KhpA is a bacterial RNA-binding protein, and the sequence studied here may represent a single domain of it. The site addressed by the binder, a nanobody (VHH), spanned a helical surface, the adjoining strands and nearby loops. All structures were modelled, and every effect on binding should be read as a prediction drawn from them rather than as a measurement.

Target sequence: MREFLEFVVRQLVDSPDEAIITEIPSGKTIIFRLQLRQSDIGRVIGRNGQTIQAIRALLSSSASRHGQRAALEIVE

Starting nanobody: QVQLVETGGGLVQPGGSLRLSCTASGFILRYYAMNWVRQAPGKGLEWLSGIEAFGGNTYYVDSVKGRFTISRDNAKNTLYLQMNSLQPDDTAVYFCARSISDKPGDIDGPLYWGQGTQVTVSS

In silico complex, binder last:
Amino acid sequence: MREFLEFVVRQLVDSPDEAIITEIPSGKTIIFRLQLRQSDIGRVIGRNGQTIQAIRALLSSSASRHGQRAALEIVE
Amino acid sequence: QVQLVETGGGLVQPGGSLRLSCTASGFILRYYAMNWVRQAPGKGLEWLSGIEAFGGNTYYVDSVKGRFTISRDNAKNTLYLQMNSLQPDDTAVYFCARSISDKPGDIDGPLYWGQGTQVTVSS
């Protein structure tokens, strides 16, 4: 899950070196907190949230194959 | 800090209406799927309604369809539940909750809940 998120985020942003992913386990849930340069937040969100919702759907599907859940948070 | 605060509860007569509000702070509400849940006296938690992130679809449990309407005001960072045709068995503490995933209803072990607002429907 983390490697997938890192790869996708690095392809979407202008400043990949400022993209920080924090992984926080909480029981069967893994929380991914994504810190980005402010100008890159919109690139990960996408038009009408289409990009971040696609990322969430894939994370959720991957987590459920292993009996887990994945949450994705944008750090403001 | 992430915080959810419910308001708008109270005492109403059967057939009455209330609008609940849930104001979020510490996060941008529209980025997440959001839910309304209630707990009647001596009962477990009951999911009632959810709304997708970014203005997507809304969902309802059958017992409240047509009576309750979930909505969101992104400018005020506030979630609403309009409740019409209230009956005594709607008496409960009402909570808003942020979904874990992109799906409304995915609140098992919720990361963020409000403290709740009491709704009492009685003559």

Residues are numbered sequentially along each chain, not by an antibody scheme. In the starting complex, CDR1 of the binder met target Ile45, Arg56, Glu73 and Glu76, CDR2 lay against the stretch from Ile45 to Gln53, and CDR3 reached Ile31, Arg56, Arg69 and Glu73. Each variant was made from, and compared with, the best design available at that point, termed the template.

## Variant 1: F54L and R98P

The first variant combined F54L in CDR2 with R98P in CDR3, and the pair greatly impaired predicted binding. In the template, binder Phe54 rested against target Ile45, Asn48, Gly49, Ile52 and Gln53, while binder Arg98 formed a salt bridge with target Glu73. The variant could not be placed reliably on the target. Loss of either the ring or the charge may have been responsible, as may the backbone constraint of proline.

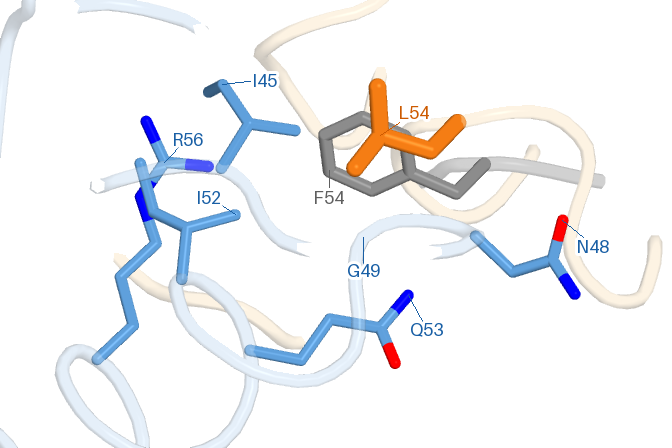
F54L, with the old side chain in gray, the new one in orange and target residues, including Ile45, Ile52 and Gln53, in blue. Each close-up shows one of several predicted models, with close polar atoms joined by dashes; the text follows the consensus of the predictions, so the two can differ.

## Variant 2: D102T

In models of the complex, the D102T variant bound about as favorably as the template. Asp102 in CDR3 lay against target Arg56, and threonine kept that contact, suggesting that a negative charge was dispensable here in this template. The mutation was not retained.

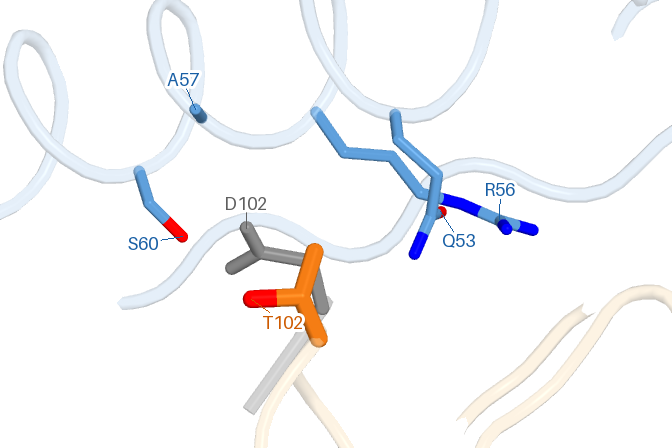
D102T beside target Gln53, Arg56, Ala57 and Ser60.

## Variant 3: Y32M

For Y32M, predicted affinity was far lower than that of the template. Tyr32 in CDR1 had contacted target Arg56 and Glu73, whereas the methionine variant had no well-defined binding mode. A flexible thioether probably could not replace the flat ring and hydroxyl of tyrosine beside these charged residues.

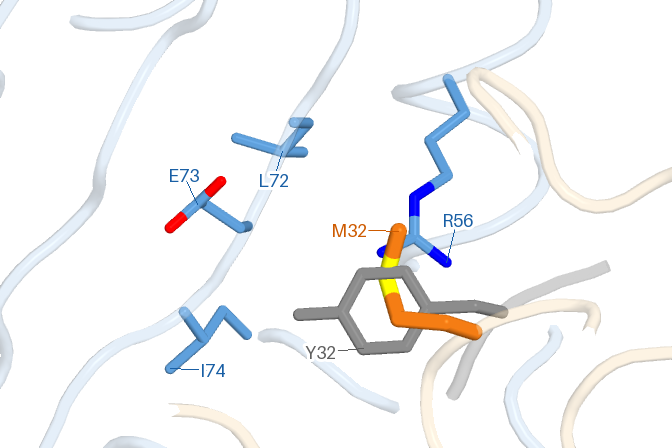
Y32M with target Arg56, Leu72, Glu73 and Ile74.

## Variant 4: F54A

The next mutation, F54A, was predicted to weaken binding severely. It reduced the CDR2 ring that covered the target patch around Ile45 and Ile52 to a methyl group, and no dependable pose emerged. Because target Gly49 has no side chain, it plausibly leaves a shallow surface that a ring can cover and alanine cannot.

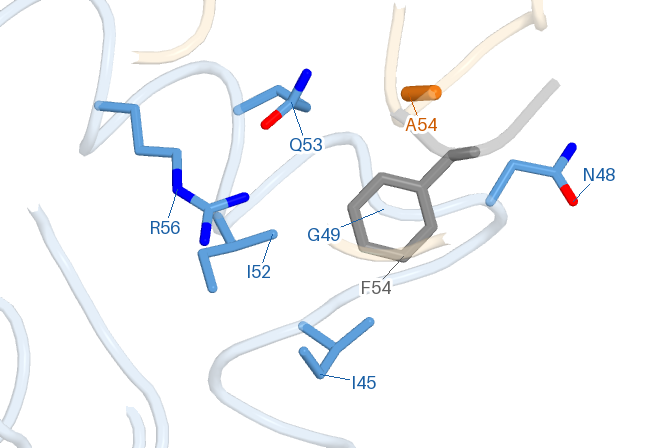
F54A laid onto the earlier design's pose, near target Ile45, Gly49 and Ile52.

## Variant 5: F27K and D106W

When modelled with the target, the variant carrying F27K and D106W bound less favorably than the template. Phe27 in CDR1 had made no persistent target contact, while Asp106 in CDR3 had formed a salt bridge with target Arg69. The variant's placement was uncertain. Tryptophan cannot supply that charge pair, but lysine may also have disturbed the shape of CDR1.

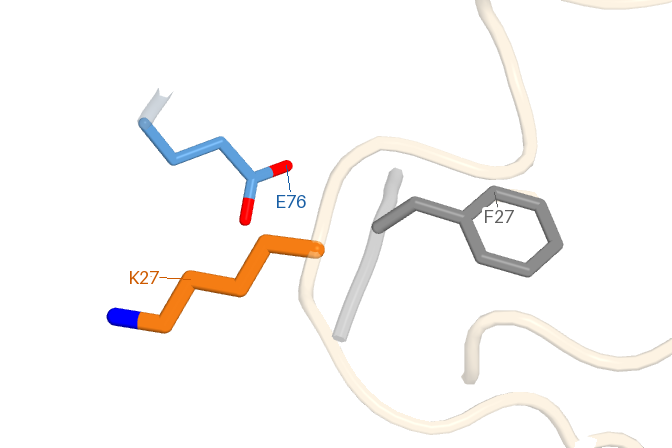
F27K laid onto the earlier design's pose, with target Glu76.

## Variant 6: I28T

With I28T, computed affinity was far higher than that of the template. Ile28 in CDR1 had simply leaned against target Glu76; threonine formed hydrogen bonds to it through both backbone and side chain. A small hydroxyl-bearing residue probably suited this acidic neighbor better than a hydrocarbon did. Although packing of binder Tyr32 on target Arg56 and of binder Ile100 on target Arg69 was lost, the variant became the template.

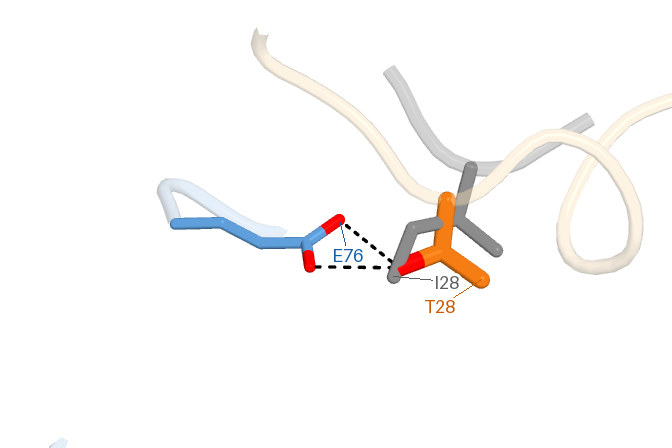
I28T next to target Glu76.

## Variant 7: F54V

The mutation F54V was strongly detrimental to predicted binding. Valine touched target Asn48, Gly49, Gln50 and Gln53, but no longer reached Ile45 or Ile52. Other contacts shifted, with binder Tyr31, for example, now meeting target Ile41. The result suggested that binder position 54 needed enough reach to cover the two isoleucines, in addition to being hydrophobic.

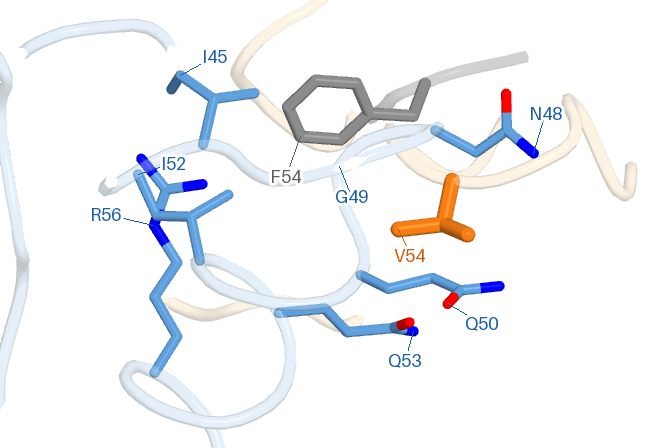
F54V among target Ile45, Asn48, Gly49, Gln50, Ile52 and Gln53.

## Variant 8: Y32H and D106Y

In the calculations, the variant with Y32H and D106Y bound far less favorably than the template. Binder Tyr32 had lain against target Glu73 and hydrogen-bonded to the backbone of Ile74, and binder Asp106 had paired with target Arg69. No reliable complex was obtained. The shorter histidine may have missed the backbone, and tyrosine lacks the charge of aspartate, but the two effects could not be separated.

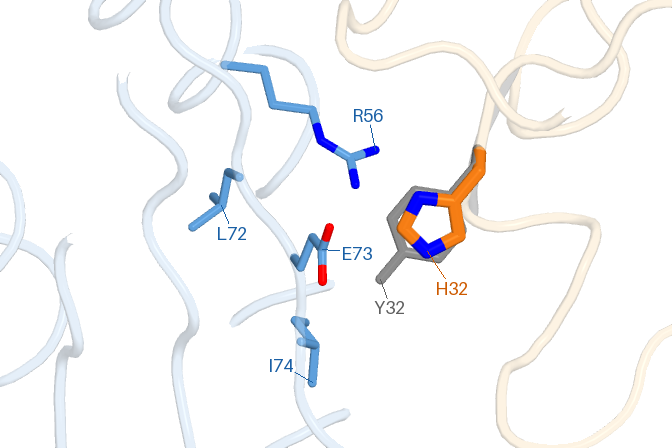
Y32H with target Arg56, Leu72, Glu73 and Ile74.

## Variant 9: Y31W and D102T

For Y31W together with D102T, expected affinity was similar to that of the template. In CDR1, Trp31 preserved the contact with target Ile45 and the backbone hydrogen bond to Arg56, and also reached Ile41, Ile74 and Glu76. Binder Thr102 touched target Gln53 as well as Arg56. The broader footprint brought no evident benefit, and neither mutation was kept.

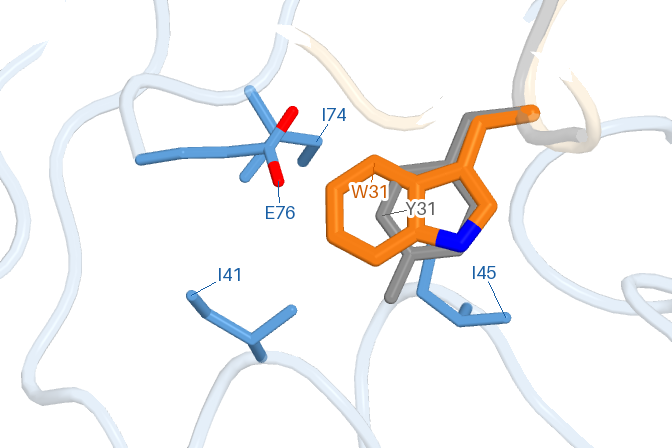
Y31W against target Ile41, Ile45, Ile74 and Glu76.

## Variant 10: Y31F and F54T

The pairing of Y31F with F54T greatly reduced predicted binding. Binder Phe31 retained the interactions of tyrosine and added contacts with target Ile41 and Glu76, whereas binder Thr54 touched only Asn48 of the patch that phenylalanine had covered. Given the earlier results at position 54, F54T was the likelier cause, although it was not tested alone.

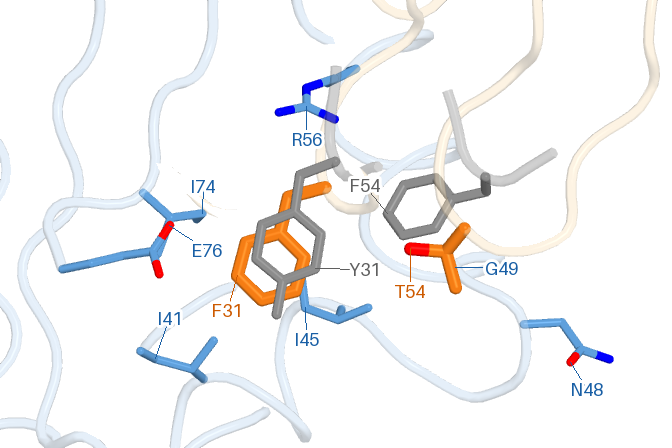
F54T and Y31F with target residues including Ile41, Ile45, Asn48 and Glu76.

## Variant 11: P110M and L111D

In the modelled complex, the variant bearing P110M and L111D in CDR3 bound less favorably than the template. Neither proline nor methionine at position 110 engaged the target consistently. Binder Leu111 had made a hydrophobic contact with target Ile31, while aspartate instead placed a negative charge near target Glu73, a probable source of repulsion. A salt bridge between binder Asp108 and target Arg69 also disappeared.

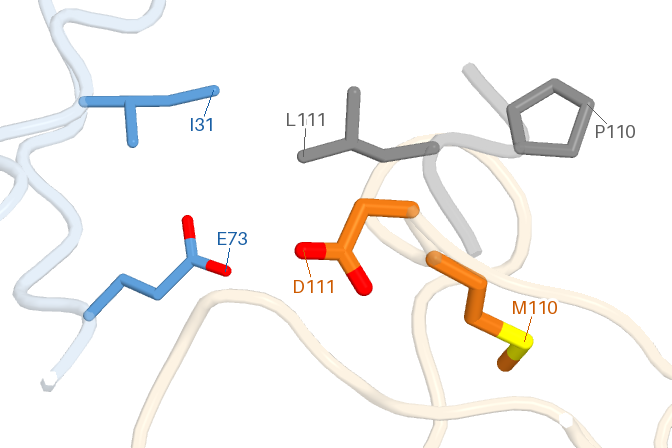
L111D and P110M with target Ile31 and Glu73.

## Variant 12: G55S and T58I

With G55S and T58I, predicted affinity was higher than that of the template. Neither CDR2 position held a stable target contact before or after mutation. Elsewhere, binder Pro110 gained a contact with target Thr29, and binder Asp108 lost its salt bridge to target Arg69. These changes did not explain the improvement, and both mutations were carried forward together.

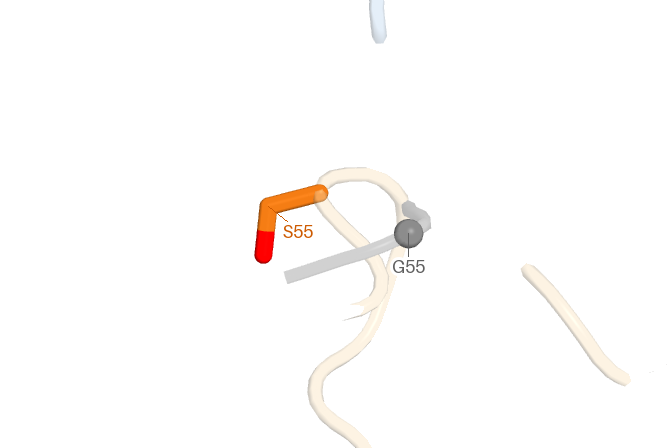
G55S, with no target residue near enough to be drawn.

## Variant 13: I107L

The conservative mutation I107L left predicted binding essentially unchanged. This CDR3 position made no lasting contact with the target as either isoleucine or leucine, consistent with a neutral exchange of isomers. The template stayed as it was.

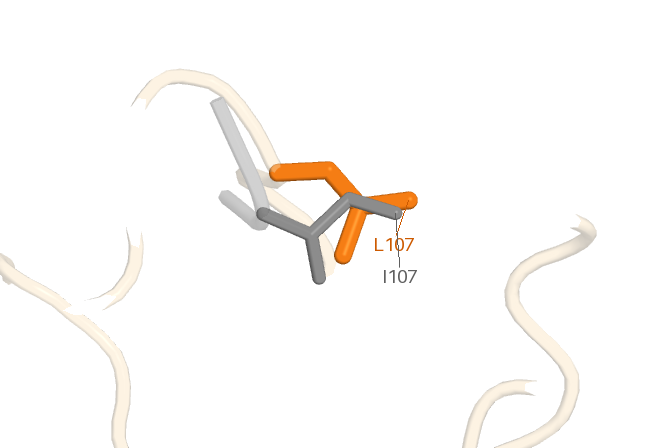
I107L, with no target residue within drawing distance.

## Variant 14: T28K

According to the models, the T28K variant bound less favorably than the template. Lysine still touched target Glu76, but both hydrogen bonds made by binder Thr28 were lost and no salt bridge replaced them. Hydrogen-bond geometry appeared to matter more here than nominally complementary charge.

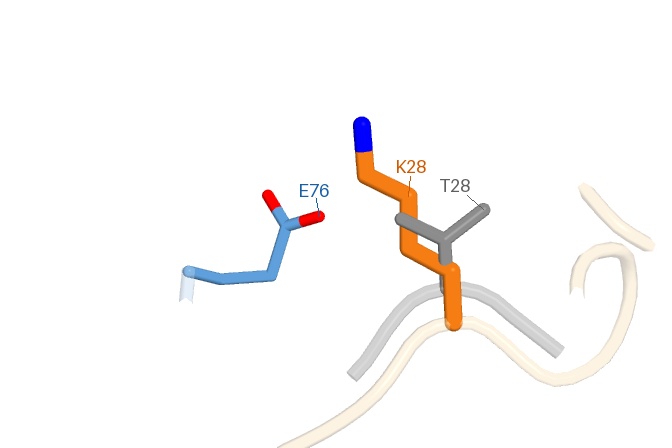
T28K next to target Glu76.

## Variant 15: P110M

For P110M alone, computed affinity was higher, and the variant became the template. Binder Pro110 had rested on target Thr29 and Ile31, yet methionine made no consistent target contact. Instead, binder Asp102 gained a salt bridge to target Arg56 and a contact with Gln53, and binder Leu111 reached target Thr29. Removing proline may have let CDR3 settle differently. The result also pointed to L111D as the liability in variant 11, although the templates differed.

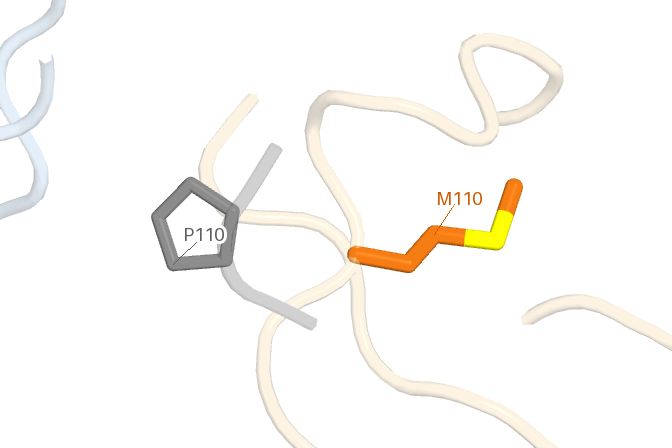
P110M, with the old binder laid onto the new pose and no target residue close enough to be drawn.

## Variant 16: R98H

The mutation R98H sharply weakened predicted binding. Binder Arg98 had formed a salt bridge with target Glu73, which the shorter, mostly uncharged histidine only grazed. The backbone hydrogen bond from binder Asp108 to target Arg69 and the contact of binder Leu111 with target Thr29 were also lost, suggesting that the arginine helped to position the rest of CDR3.

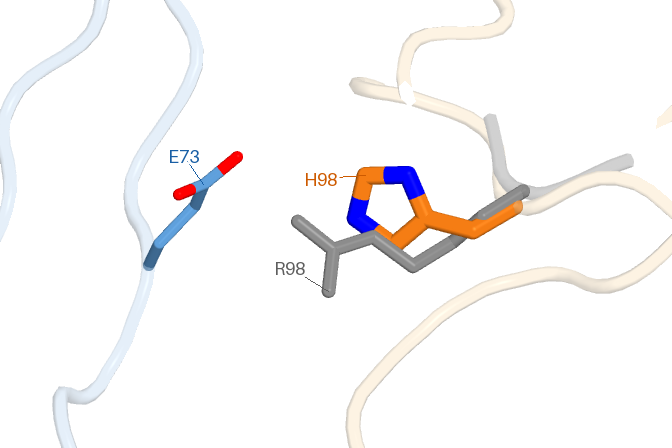
R98H beside target Glu73.

## The final design and the preferences of the site

The best design was variant 15, which carried I28T, G55S, T58I and P110M. It was predicted to bind far better than the starting nanobody, and its interface was modelled with confidence.

Final sequence: QVQLVETGGGLVQPGGSLRLSCTASGFTLRYYAMNWVRQAPGKGLEWLSGIEAFSGNIYYVDSVKGRFTISRDNAKNTLYLQMNSLQPDDTAVYFCARSISDKPGDIDGMLYWGQGTQVTVSS

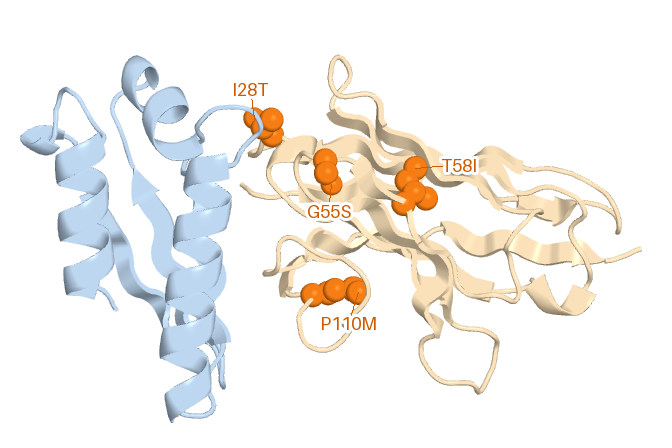
The whole final complex, with the target in pale blue, the binder in pale orange and side chains that differ from the start as orange spheres.

On the helical side of KhpA, the predictions favored a large hydrophobic ring at binder position 54, covering target Ile45 and Ile52. Along the strand and following loop, they favored binder Tyr32 against target Glu73 and the Ile74 backbone, the long, positive Arg98 paired with target Glu73, and the small, hydrogen-bonding Thr28 at target Glu76. Binder Tyr112 also hydrogen-bonded to target Arg33 and Glu73, but was never varied.

Paired mutations gave less direct support for an aromatic residue at binder position 31, an acid at 106 facing target Arg69, and a hydrophobic residue at 111 on target Ile31. Binder Met110, and Ser55 with Ile58, were favored without steady contacts of their own. The predictions argued against smaller side chains at binder position 54, replacement of Tyr32 or Arg98, isoleucine or lysine at 28 and, more tentatively, a negative charge near target Glu73.